Interviewer: The target is a DUF2508 family protein from Bacillales.

Target sequence: MFFRKKAKLQAAYNDQLIQLLEKSRKEWFKHRELLRLSFEPNEELAAQTKMYEACYFFLFREARKRNISIKQ

Starting antibody Fv: VH: QVQLVQSGAEVKKPGSSVKVSCKASGYTDDDYYDSWVRQAPGQGLEYLGIILPSYGIINYNEKFKGRVTITADKSTSTAYMELSSLRSEDTAVYYCARSKLYTPGGGGPYEVWGQGTMVTVSS VL: DVVMTQSPLSLPVTLGQPASISCRSSQSLVDSGGINMLYWFQQRPGQSPRRLIYEASNRDSGVPDRFSGSGSGTDFTLKISRVEAEDVGVYYCMQGLQMPDTFGQGTKLEIK

A model of the two together, with the target as the first chain:
């Protein structure tokens, strides 16, 4: 029981990590495109783009530490 | 599958305006933007502008500053490009194109194209 | 504006032979994420343009695998491994890094 519960928690954590990674990548690429298409400077949009980029690379490194295969 | 259907061919006199429509079908609630380009007879492609209705973003090619107006009606999934003060050199096929802001494994501008609208400017 | 230069502008090819089209930009097309913002389009006679390649090297859905894109920075190439009759048309490169979007002059591919 104890070992099955631990293995179940580990699988759930890895699944959440993959989902967050995909969400971060989506938001990063989306905001980057919005920034490119904007004619005027947009400090908030630039900051959001940097934030999602940082989140993506942080989560990417976490997934690599756990030997999770990541589609680029 | 998205399709873009443009309004029909137009013949215009110099100094007048033309408004070309581009109606999308098959789209749901995805984030997208619409681009406009033109192609003079025997010539290459030239960017006019873009609109992202959900974000209130519009970008024009500065070459056409003051002559091009791009609008959209989200309720009918239709974008419009209006070109004013027409000259004979504005004779071209006008295209709309649509892209999603994010597509897994594939993305960027001019993903789907309309059939084109021939605009002829002559006396 | 980023200037896009294609060569050759006219490309007669024998059926079944390879074809290669070059595109050069006046400045690097690598974005902040390391992606080359270079796109290839095909325009068959009497038709709208169709995107073939996005981000320098990725084929769009439904594009035959005989089409391939390569290159980085300022130099890019579109290759057709075996030209078929349906490949006749004009091919354009385009940069999508800086507004306004700018296109190459086009390369007209014809069968000898």
């Amino acid at each position: 029981m104890f070992f099955r519960k631990k293995a179940k928690l580990q699988a759930a954590y890895n699944d959440q990590l993959i989902q967050l990674l995909e969400k971060s990548r989506k938001e990063w690429f989306k905001h980057r495109e919005l920034l490119r298409l904007s004619f005027e400077p947009n400090e908030e949009l630039a900051a959001q783009t940097k934030m999602y980029e940082a989140c993506y690379f942080f989560l990417f490194r976490e997934a690599r530490k756990r030997n999770i295969s990541i589609k680029q | 599958q998205v399709q873009l259907v443009q309004s029909g061919a137009e013949v215009k006199k110099p100094g007048s305006s033309v408004k070309v429509s581009c109606k999308a079908s098959g789209y749901t609630d995805d984030d997208y933007y619409d681009s406009w380009v033109r192609q003079a007879p025997g010539q290459g492609l030239e960017y006019l502008g873009i609109i992202l209705p959900s974000y209130g973003i519009i970008n024009y090619n500065e070459k056409f500053k003051g002559r091009v107006t791009i609008t959209a009606d989200k309720s009918t999934s239709t974008a419009y490009m209006e070109l004013s003060s027409l000259r004979s050199e504005d004779t071209a096929v006008y295209y709309c194109a649509r892209s999603k802001l994010y597509t897994p494994g594939g993305g960027g501008p001019y993903e789907v194209w309309g059939q084109g609208t021939m605009v002829t400017v002559s006396s | 504006d980023v200037v896009m230069t294609q060569s050759p502008l006219s490309l007669p090819v024998t059926l079944g032979q390879p074809a290669s089209i070059s595109c050069r930009s006046s400045q690097s097309l690598v974005d902040s994420g390391g992606i080359n913002m270079l796109y290839w389009f095909q325009q068959r006679p009497g038709q709208s343009p169709r995107r073939l390649i996005y981000e320098a090297s990725n084929r769009d859905s439904g594009v035959p695998d005989r089409f391939s894109g390569s290159g980085s920075g300022t130099d890019f190439t579109l290759k057709i491994s075996r030209v078929e009759a349906e490949d006749v048309g004009v091919y354009y490169c385009m940069q999508g890094l800086q507004m306004p979007d700018t296109f190459g002059q086009g390369t007209k591919l014809e069968i000898k």

Designer: All structures here, and all verdicts on binding, are computed rather than measured.

Interviewer: The first round pairs H:L101W with L:I35E, numbering sequentially along the heavy (H:) and light (L:) chains. What happens?

Designer: H:Leu101 in CDR-H3 rests against target Lys30, Glu33 and Leu34, while L:Ile35 grazes target Phe29 and Arg32. The variant is a poorer predicted binder, so the starting design remains the parent. No reliable pose emerges. Tryptophan may be too bulky, but the two substitutions cannot be separated.

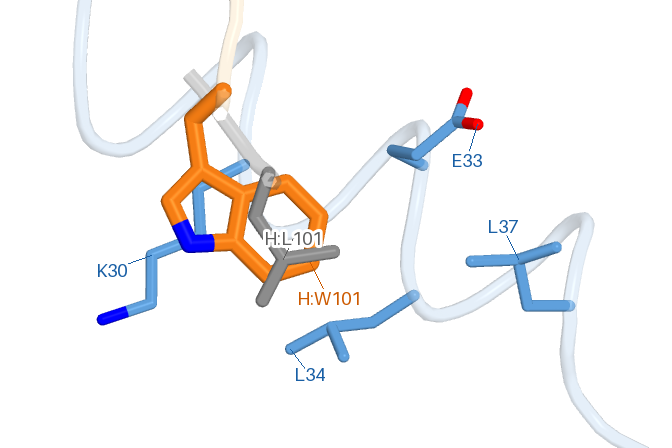
H:L101W beside target Lys30, Glu33, Leu34 and Leu37, with the old side chain gray, the new one orange and target residues blue. Throughout, dashed lines are the polar contacts of just the one model drawn; a bond that most other predictions lack is treated as absent in the text.

Interviewer: What about H:P109N with L:D31S?

Designer: H:Pro109 brushes target Arg36, and L:Asp31 in CDR-L1 forms a salt bridge with target Arg32. Predicted binding is essentially unchanged, and the parent stays. Serine hydrogen-bonds to that same Arg32, perhaps standing in for the salt bridge, while asparagine remains peripheral. H:Tyr33 loses its contacts with target Glu33 at no evident net cost.

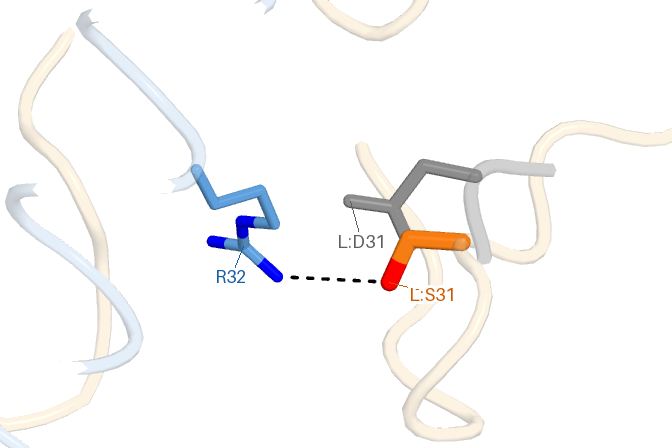
L:D31S beside target Arg32.

Interviewer: And H:L101I on its own?

Designer: This again replaces the leucine lying against target Lys30, Glu33 and Leu34. It underperforms in silico and is dropped, with no dependable pose to inspect. Isoleucine matches leucine in size but branches closer to the backbone, which suggests that shape matters here.

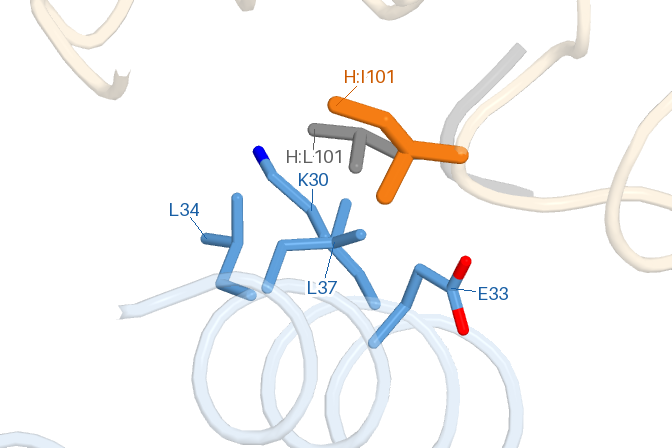
H:L101I with target Lys30, Glu33, Leu34 and Leu37.

Interviewer: What does H:L52T do?

Designer: H:Leu52 in CDR-H2 sits against target Leu37. The variant comes out ahead in the prediction and becomes the parent. Threonine only skims target Leu34 and Leu37, but H:Ile57 now meets that Leu34, and H:Asp31 gains a salt bridge to target Lys26. The smaller side chain may let its neighbours settle against the helix.

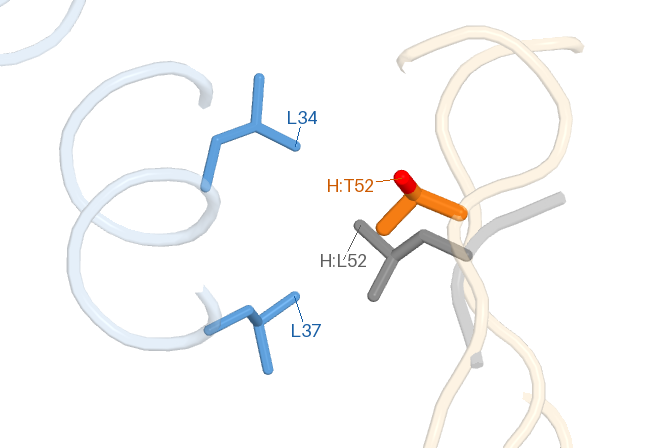
H:L52T near target Leu34 and Leu37.

Interviewer: How does L:D31S fare alone on this parent?

Designer: Here L:Asp31 makes only glancing contact with target Arg32. Predicted binding is about the same, so aspartate stays. Serine's contact is equally faint, L:Ile35 settles against target Phe29, and H:Asp31 loses its bridge to target Lys26. The charge on L:Asp31 seems dispensable.

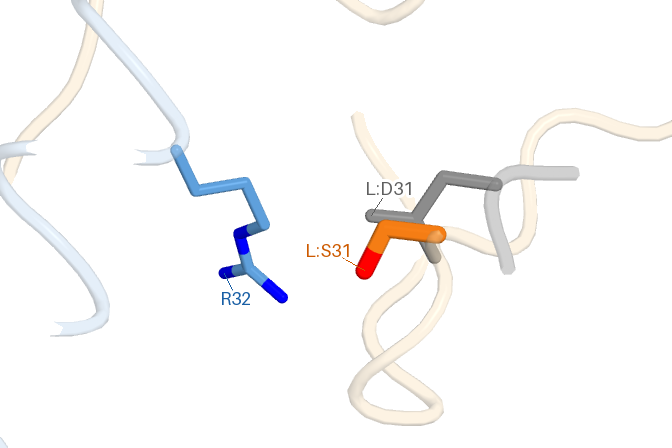
L:D31S next to target Arg32.

Interviewer: Next come H:I50W, H:Y55S and H:N59L together.

Designer: All lie in CDR-H2. H:Ile50 touches target Leu37, and H:Asn59 hydrogen-bonds to that residue's backbone. H:Tyr55 lies against target Lys30 and Leu34, with a hydrogen bond to the lysine. Predicted binding is sharply reduced, and the set is discarded. There is no trustworthy pose. Crowding by tryptophan and lost hydrogen bonds are plausible causes, but none is isolated.

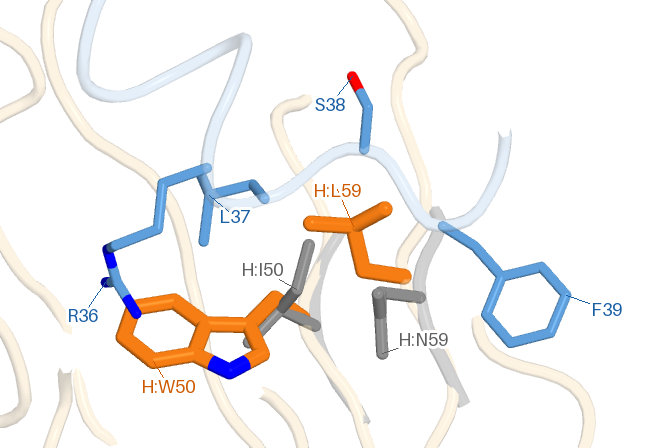
H:N59L and H:I50W, laid onto the parent's pose, with target Arg36, Leu37, Ser38 and Phe39.

Interviewer: What comes of H:T52L with H:I57V and L:M99Q?

Designer: H:Thr52 skims target Leu34 and Leu37, H:Ile57 rests on both, and L:Met99 in CDR-L3 lies against target Arg36 and Leu37. The variant comes out behind in the prediction and is dropped. The restored leucine regains target Leu37, but valine and glutamine hardly reach the target, and H:Asp31 loses its bridge to target Lys26 and its packing against Lys30. Thinner hydrophobic contact may contribute, though no single substitution can be blamed.

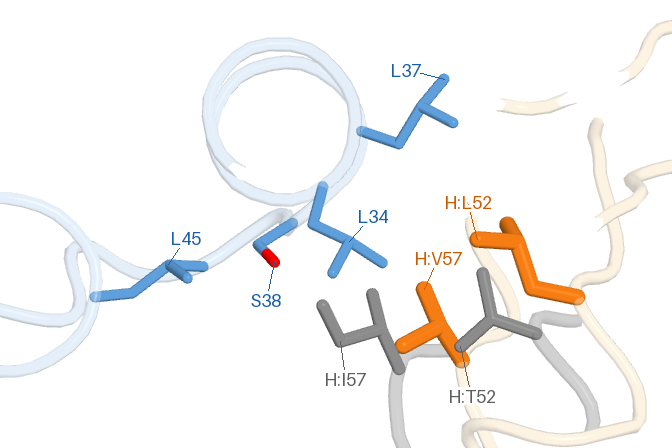
H:I57V and H:T52L with target Leu34, Leu37, Ser38 and Leu45.

Interviewer: What if the only substitution is H:I50F?

Designer: The isoleucine's partner is target Leu37. This variant is a far poorer predicted binder, so the parent stands. The variant cannot be placed on the target with confidence. As with tryptophan, an aromatic ring may simply need more room than this position offers.

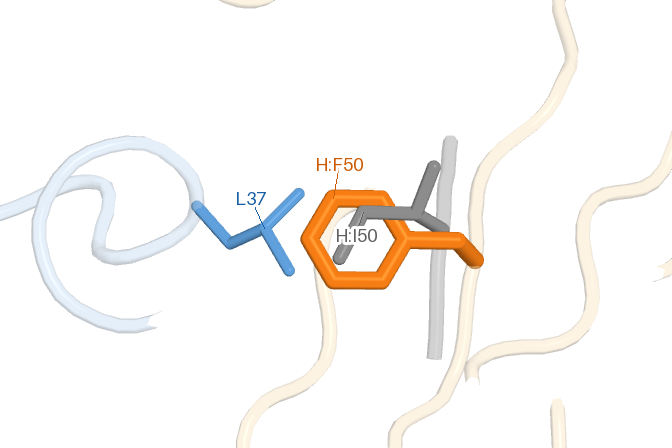
H:I50F beside target Leu37.

Interviewer: How about H:D31E, H:T52D and L:M99W?

Designer: H:Asp31 in CDR-H1 bridges target Lys26 and Lys30, H:Thr52 grazes target Leu34 and Leu37, and L:Met99 contacts target Arg36 and Leu37. Together they are expected to hurt and are not kept. Glutamate bridges only target Lys30, and the new aspartate stays marginal. Tryptophan meets target Leu37 and hydrogen-bonds to the backbone of target Arg36, a residue L:Met37 now touches. However, L:Asp101 loses its salt bridge to that arginine, and H:Asn59 its backbone hydrogen bond. The lost polar contacts may outweigh the gains.

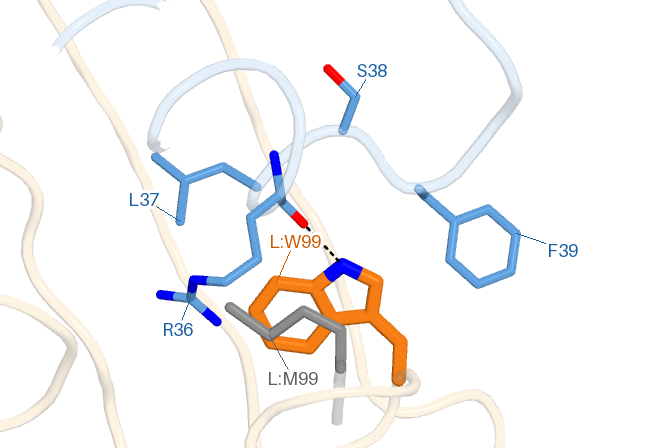
L:M99W with target Arg36, Leu37, Ser38 and Phe39.

Interviewer: And H:N59S with L:G33E?

Designer: H:Asn59 hydrogen-bonds to the backbone of target Leu37, while L:Gly33 in CDR-L1 has no lasting contact. The pair outperforms in silico, giving a new parent. Serine preserves the hydrogen bond, and glutamate lies against target Trp28, although near the like charge of target Glu53. The added surface may outweigh that repulsion, but either substitution could be responsible.

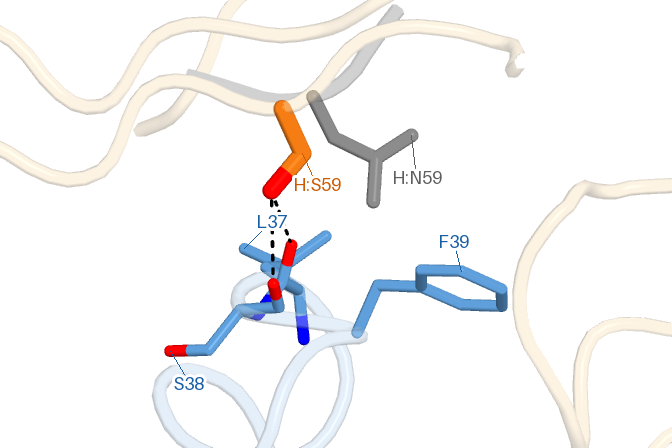
H:N59S with target Leu37, Ser38 and Phe39.

Interviewer: What does L:L97F do?

Designer: L:Leu97 in CDR-L3 just brushes target Arg36. Predicted binding is effectively unchanged, and leucine stays. Phenylalanine makes the same slight contact, so this side chain probably contributes little to the interface.

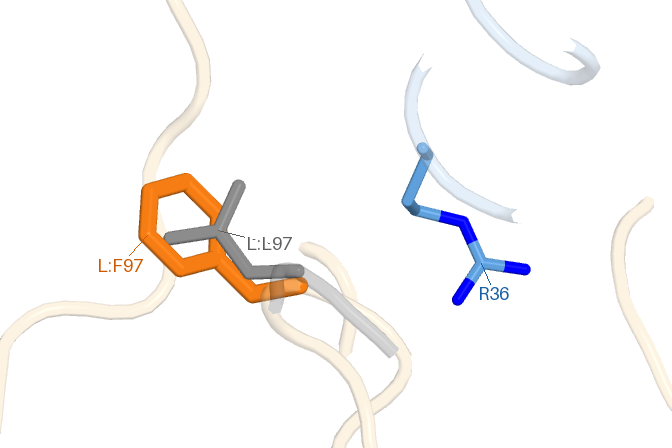
L:L97F near target Arg36.

Interviewer: And next door, L:G96D?

Designer: L:Gly96 hydrogen-bonds to target Arg36 through its own backbone. The variant comes out far behind in the prediction and is discarded. No credible pose is available. An acid near arginine might look attractive, but the loop may lack room for a side chain, or need a conformation that glycine adopts most easily.

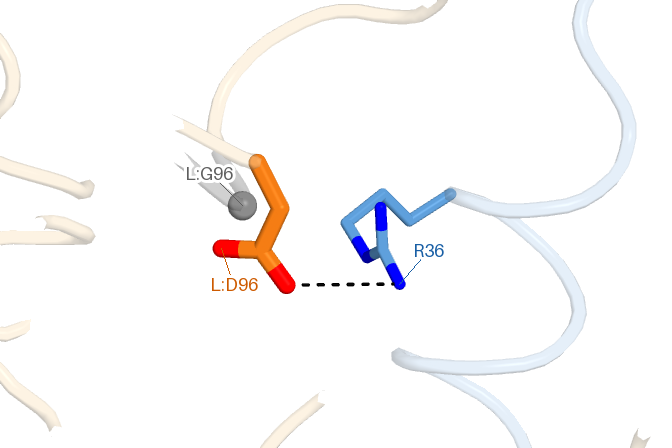
L:G96D beside target Arg36.

Interviewer: What happens with H:D31N?

Designer: The aspartate pairs with target Lys26 and Lys30 and also lies against the latter. Predicted binding is reduced, so the parent stays. Asparagine still touches target Lys30 but forms neither salt bridge, and H:Tyr55 loses its packing there. L:Glu33 gains a bridge to target Arg32, apparently too little to compensate. With size nearly constant, the lost charge is the likely cause.

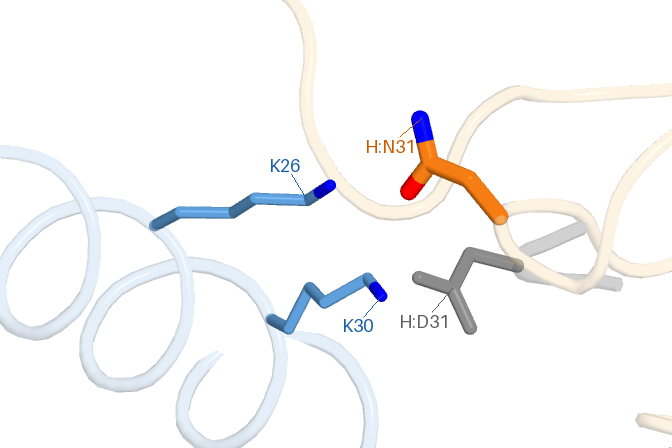
H:D31N with target Lys26 and Lys30.

Interviewer: The next round combines H:I57L, H:Y102F and H:P109R.

Designer: In this parent H:Ile57 contacts target Leu37 and Ser38, H:Tyr102 covers target Lys26, Phe29 and Lys30, and H:Pro109 grazes target Arg36. The combination underperforms badly in silico and is dropped. Yet leucine and phenylalanine retain the packing, arginine bridges to target Glu33, and the light chain gains contacts. H:Tyr33 does lose its hydrogen bond to target Arg36, and H:Tyr55 its hold on target Lys30, but the contacts do not readily explain so large a fall.

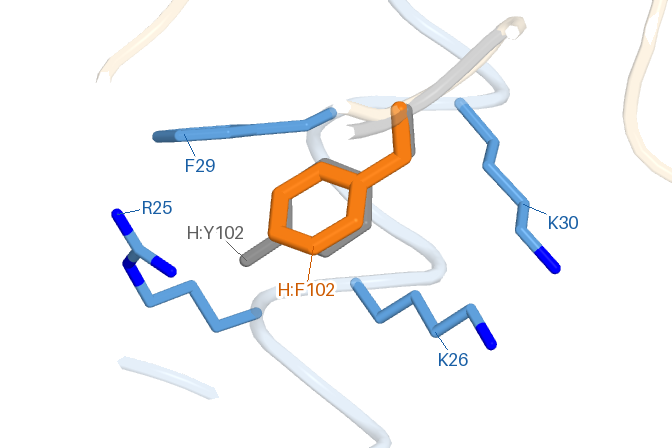
H:Y102F with target Arg25, Lys26, Phe29 and Lys30.

Interviewer: What about H:Y33L?

Designer: H:Tyr33 in CDR-H1 hydrogen-bonds to target Glu33 and Arg36 and rests against target Glu33 and Leu37. The result is a much poorer predicted binder, so tyrosine stays. Leucine keeps only the contact with target Leu37. H:Asp31 also loses its bridge to target Lys26, and H:Tyr55 its packing against target Lys30. Tyrosine's reach and hydroxyl probably suit this meeting of charged and hydrophobic surface.

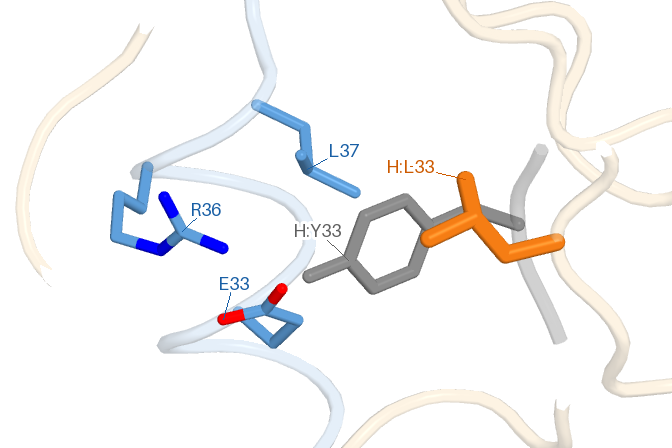
H:Y33L with target Glu33, Arg36 and Leu37.

Interviewer: How do L:M37Q, L:M99L and L:D101E fare?

Designer: L:Met37 has no persistent contact, L:Met99 lies against target Arg36 and Leu37, and L:Asp101 in CDR-L3 bridges to that arginine. Predicted binding is improved, and all three enter the parent. Glutamine stays off the target, leucine contacts only target Leu37, and glutamate preserves the salt bridge. L:Glu33 also settles against target Arg32. The longer acid might reach its partner more comfortably, but the credit cannot be divided.

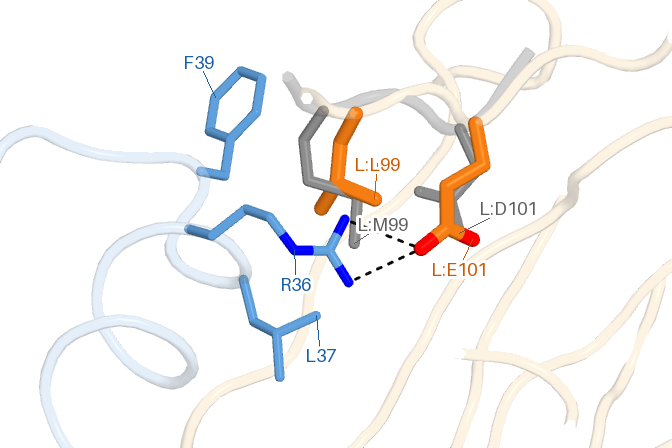
L:M99L and L:D101E with target Arg36, Leu37 and Phe39.

Interviewer: What does H:D31L do?

Designer: It replaces the aspartate that bridges target Lys26 and Lys30. The substitution is expected to hurt and is not kept. Leucine lies against target Lys30 without either salt bridge, although H:Tyr102 gains a hydrogen bond to target Arg25. As with asparagine, packing seems unable to replace the charge.

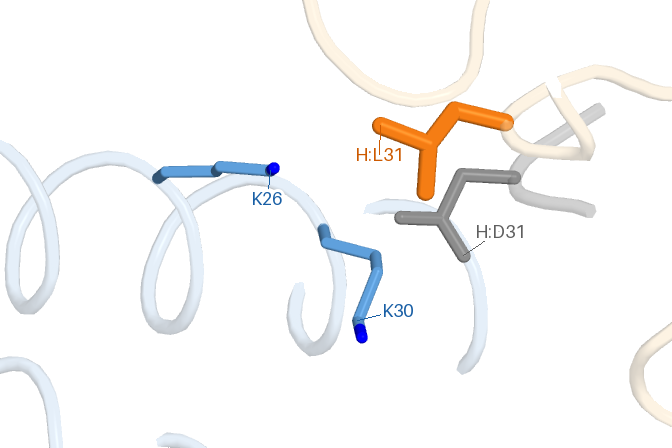
H:D31L with target Lys26 and Lys30.

Interviewer: And H:I57Q with L:Q98W?

Designer: H:Ile57 rests on target Leu34 and Leu37, while L:Gln98 skims target Arg36. The pair comes out behind in the prediction, and the parent stands. The new glutamine touches target Leu34 and hydrogen-bonds to its backbone and to target Ser38, but loses target Leu37. Tryptophan finds no stable partner. The hydrogen bonds may not repay the lost hydrophobic contact, though neither substitution is isolated.

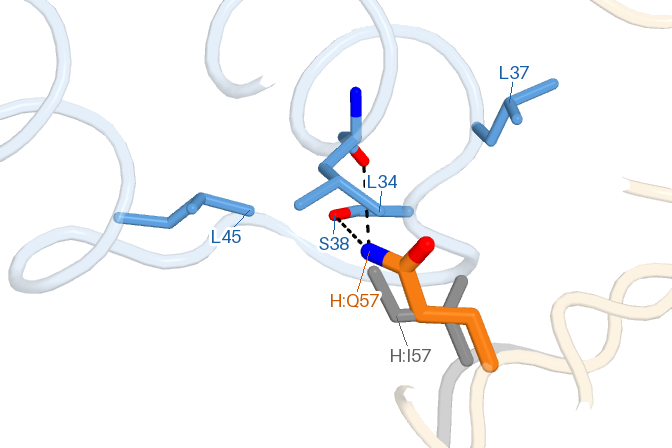
H:I57Q with target Leu34, Leu37, Ser38 and Leu45.

Interviewer: Which design is best overall?

Designer: The one carrying H:L52T, H:N59S, L:G33E, L:M37Q, L:M99L and L:D101E. It is a far better predicted binder than the start, with an interface modelled at moderate confidence.

Final design: VH: QVQLVQSGAEVKKPGSSVKVSCKASGYTDDDYYDSWVRQAPGQGLEYLGIITPSYGIISYNEKFKGRVTITADKSTSTAYMELSSLRSEDTAVYYCARSKLYTPGGGGPYEVWGQGTMVTVSS VL: DVVMTQSPLSLPVTLGQPASISCRSSQSLVDSEGINQLYWFQQRPGQSPRRLIYEASNRDSGVPDRFSGSGSGTDFTLKISRVEAEDVGVYYCMQGLQLPETFGQGTKLEIK

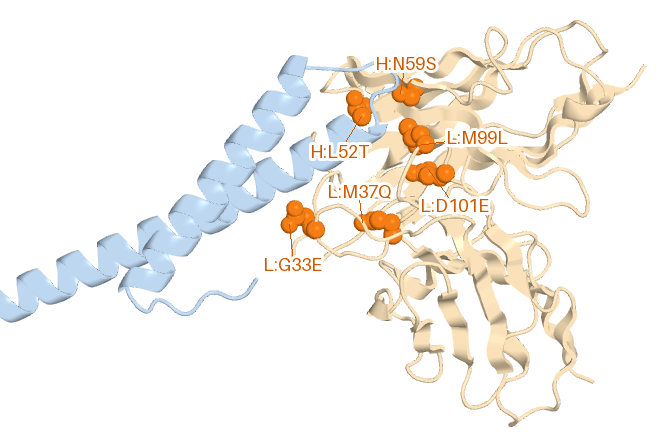
The final complex, with the target pale blue, the binder pale orange and side chains that differ from the start as orange spheres.

Interviewer: So what does this target want from a binder?

Designer: The predictions favor acids facing the helix's basic residues: aspartate at H:31 for target Lys26 and Lys30, and an acid at L:101 for target Arg36. They favor medium-sized aliphatic side chains around target Leu34 and Leu37, as in H:Ile50, H:Ile57, H:Leu101 and L:Leu99, with threonine preferred over leucine at H:52. Tyrosine at H:33 and glycine at L:96 appear especially important. H:Tyr55 and H:Tyr102 cover target Lys30, H:Ser59 hydrogen-bonds to the target backbone, and L:Glu33 reaches target Trp28, though their individual value is unresolved.

Serine at L:31 and phenylalanine at L:97 appear tolerated. The predictions disfavor aromatic bulk at H:50, isoleucine at H:101, leucine at H:33, aspartate at L:96 and loss of the charge at H:31.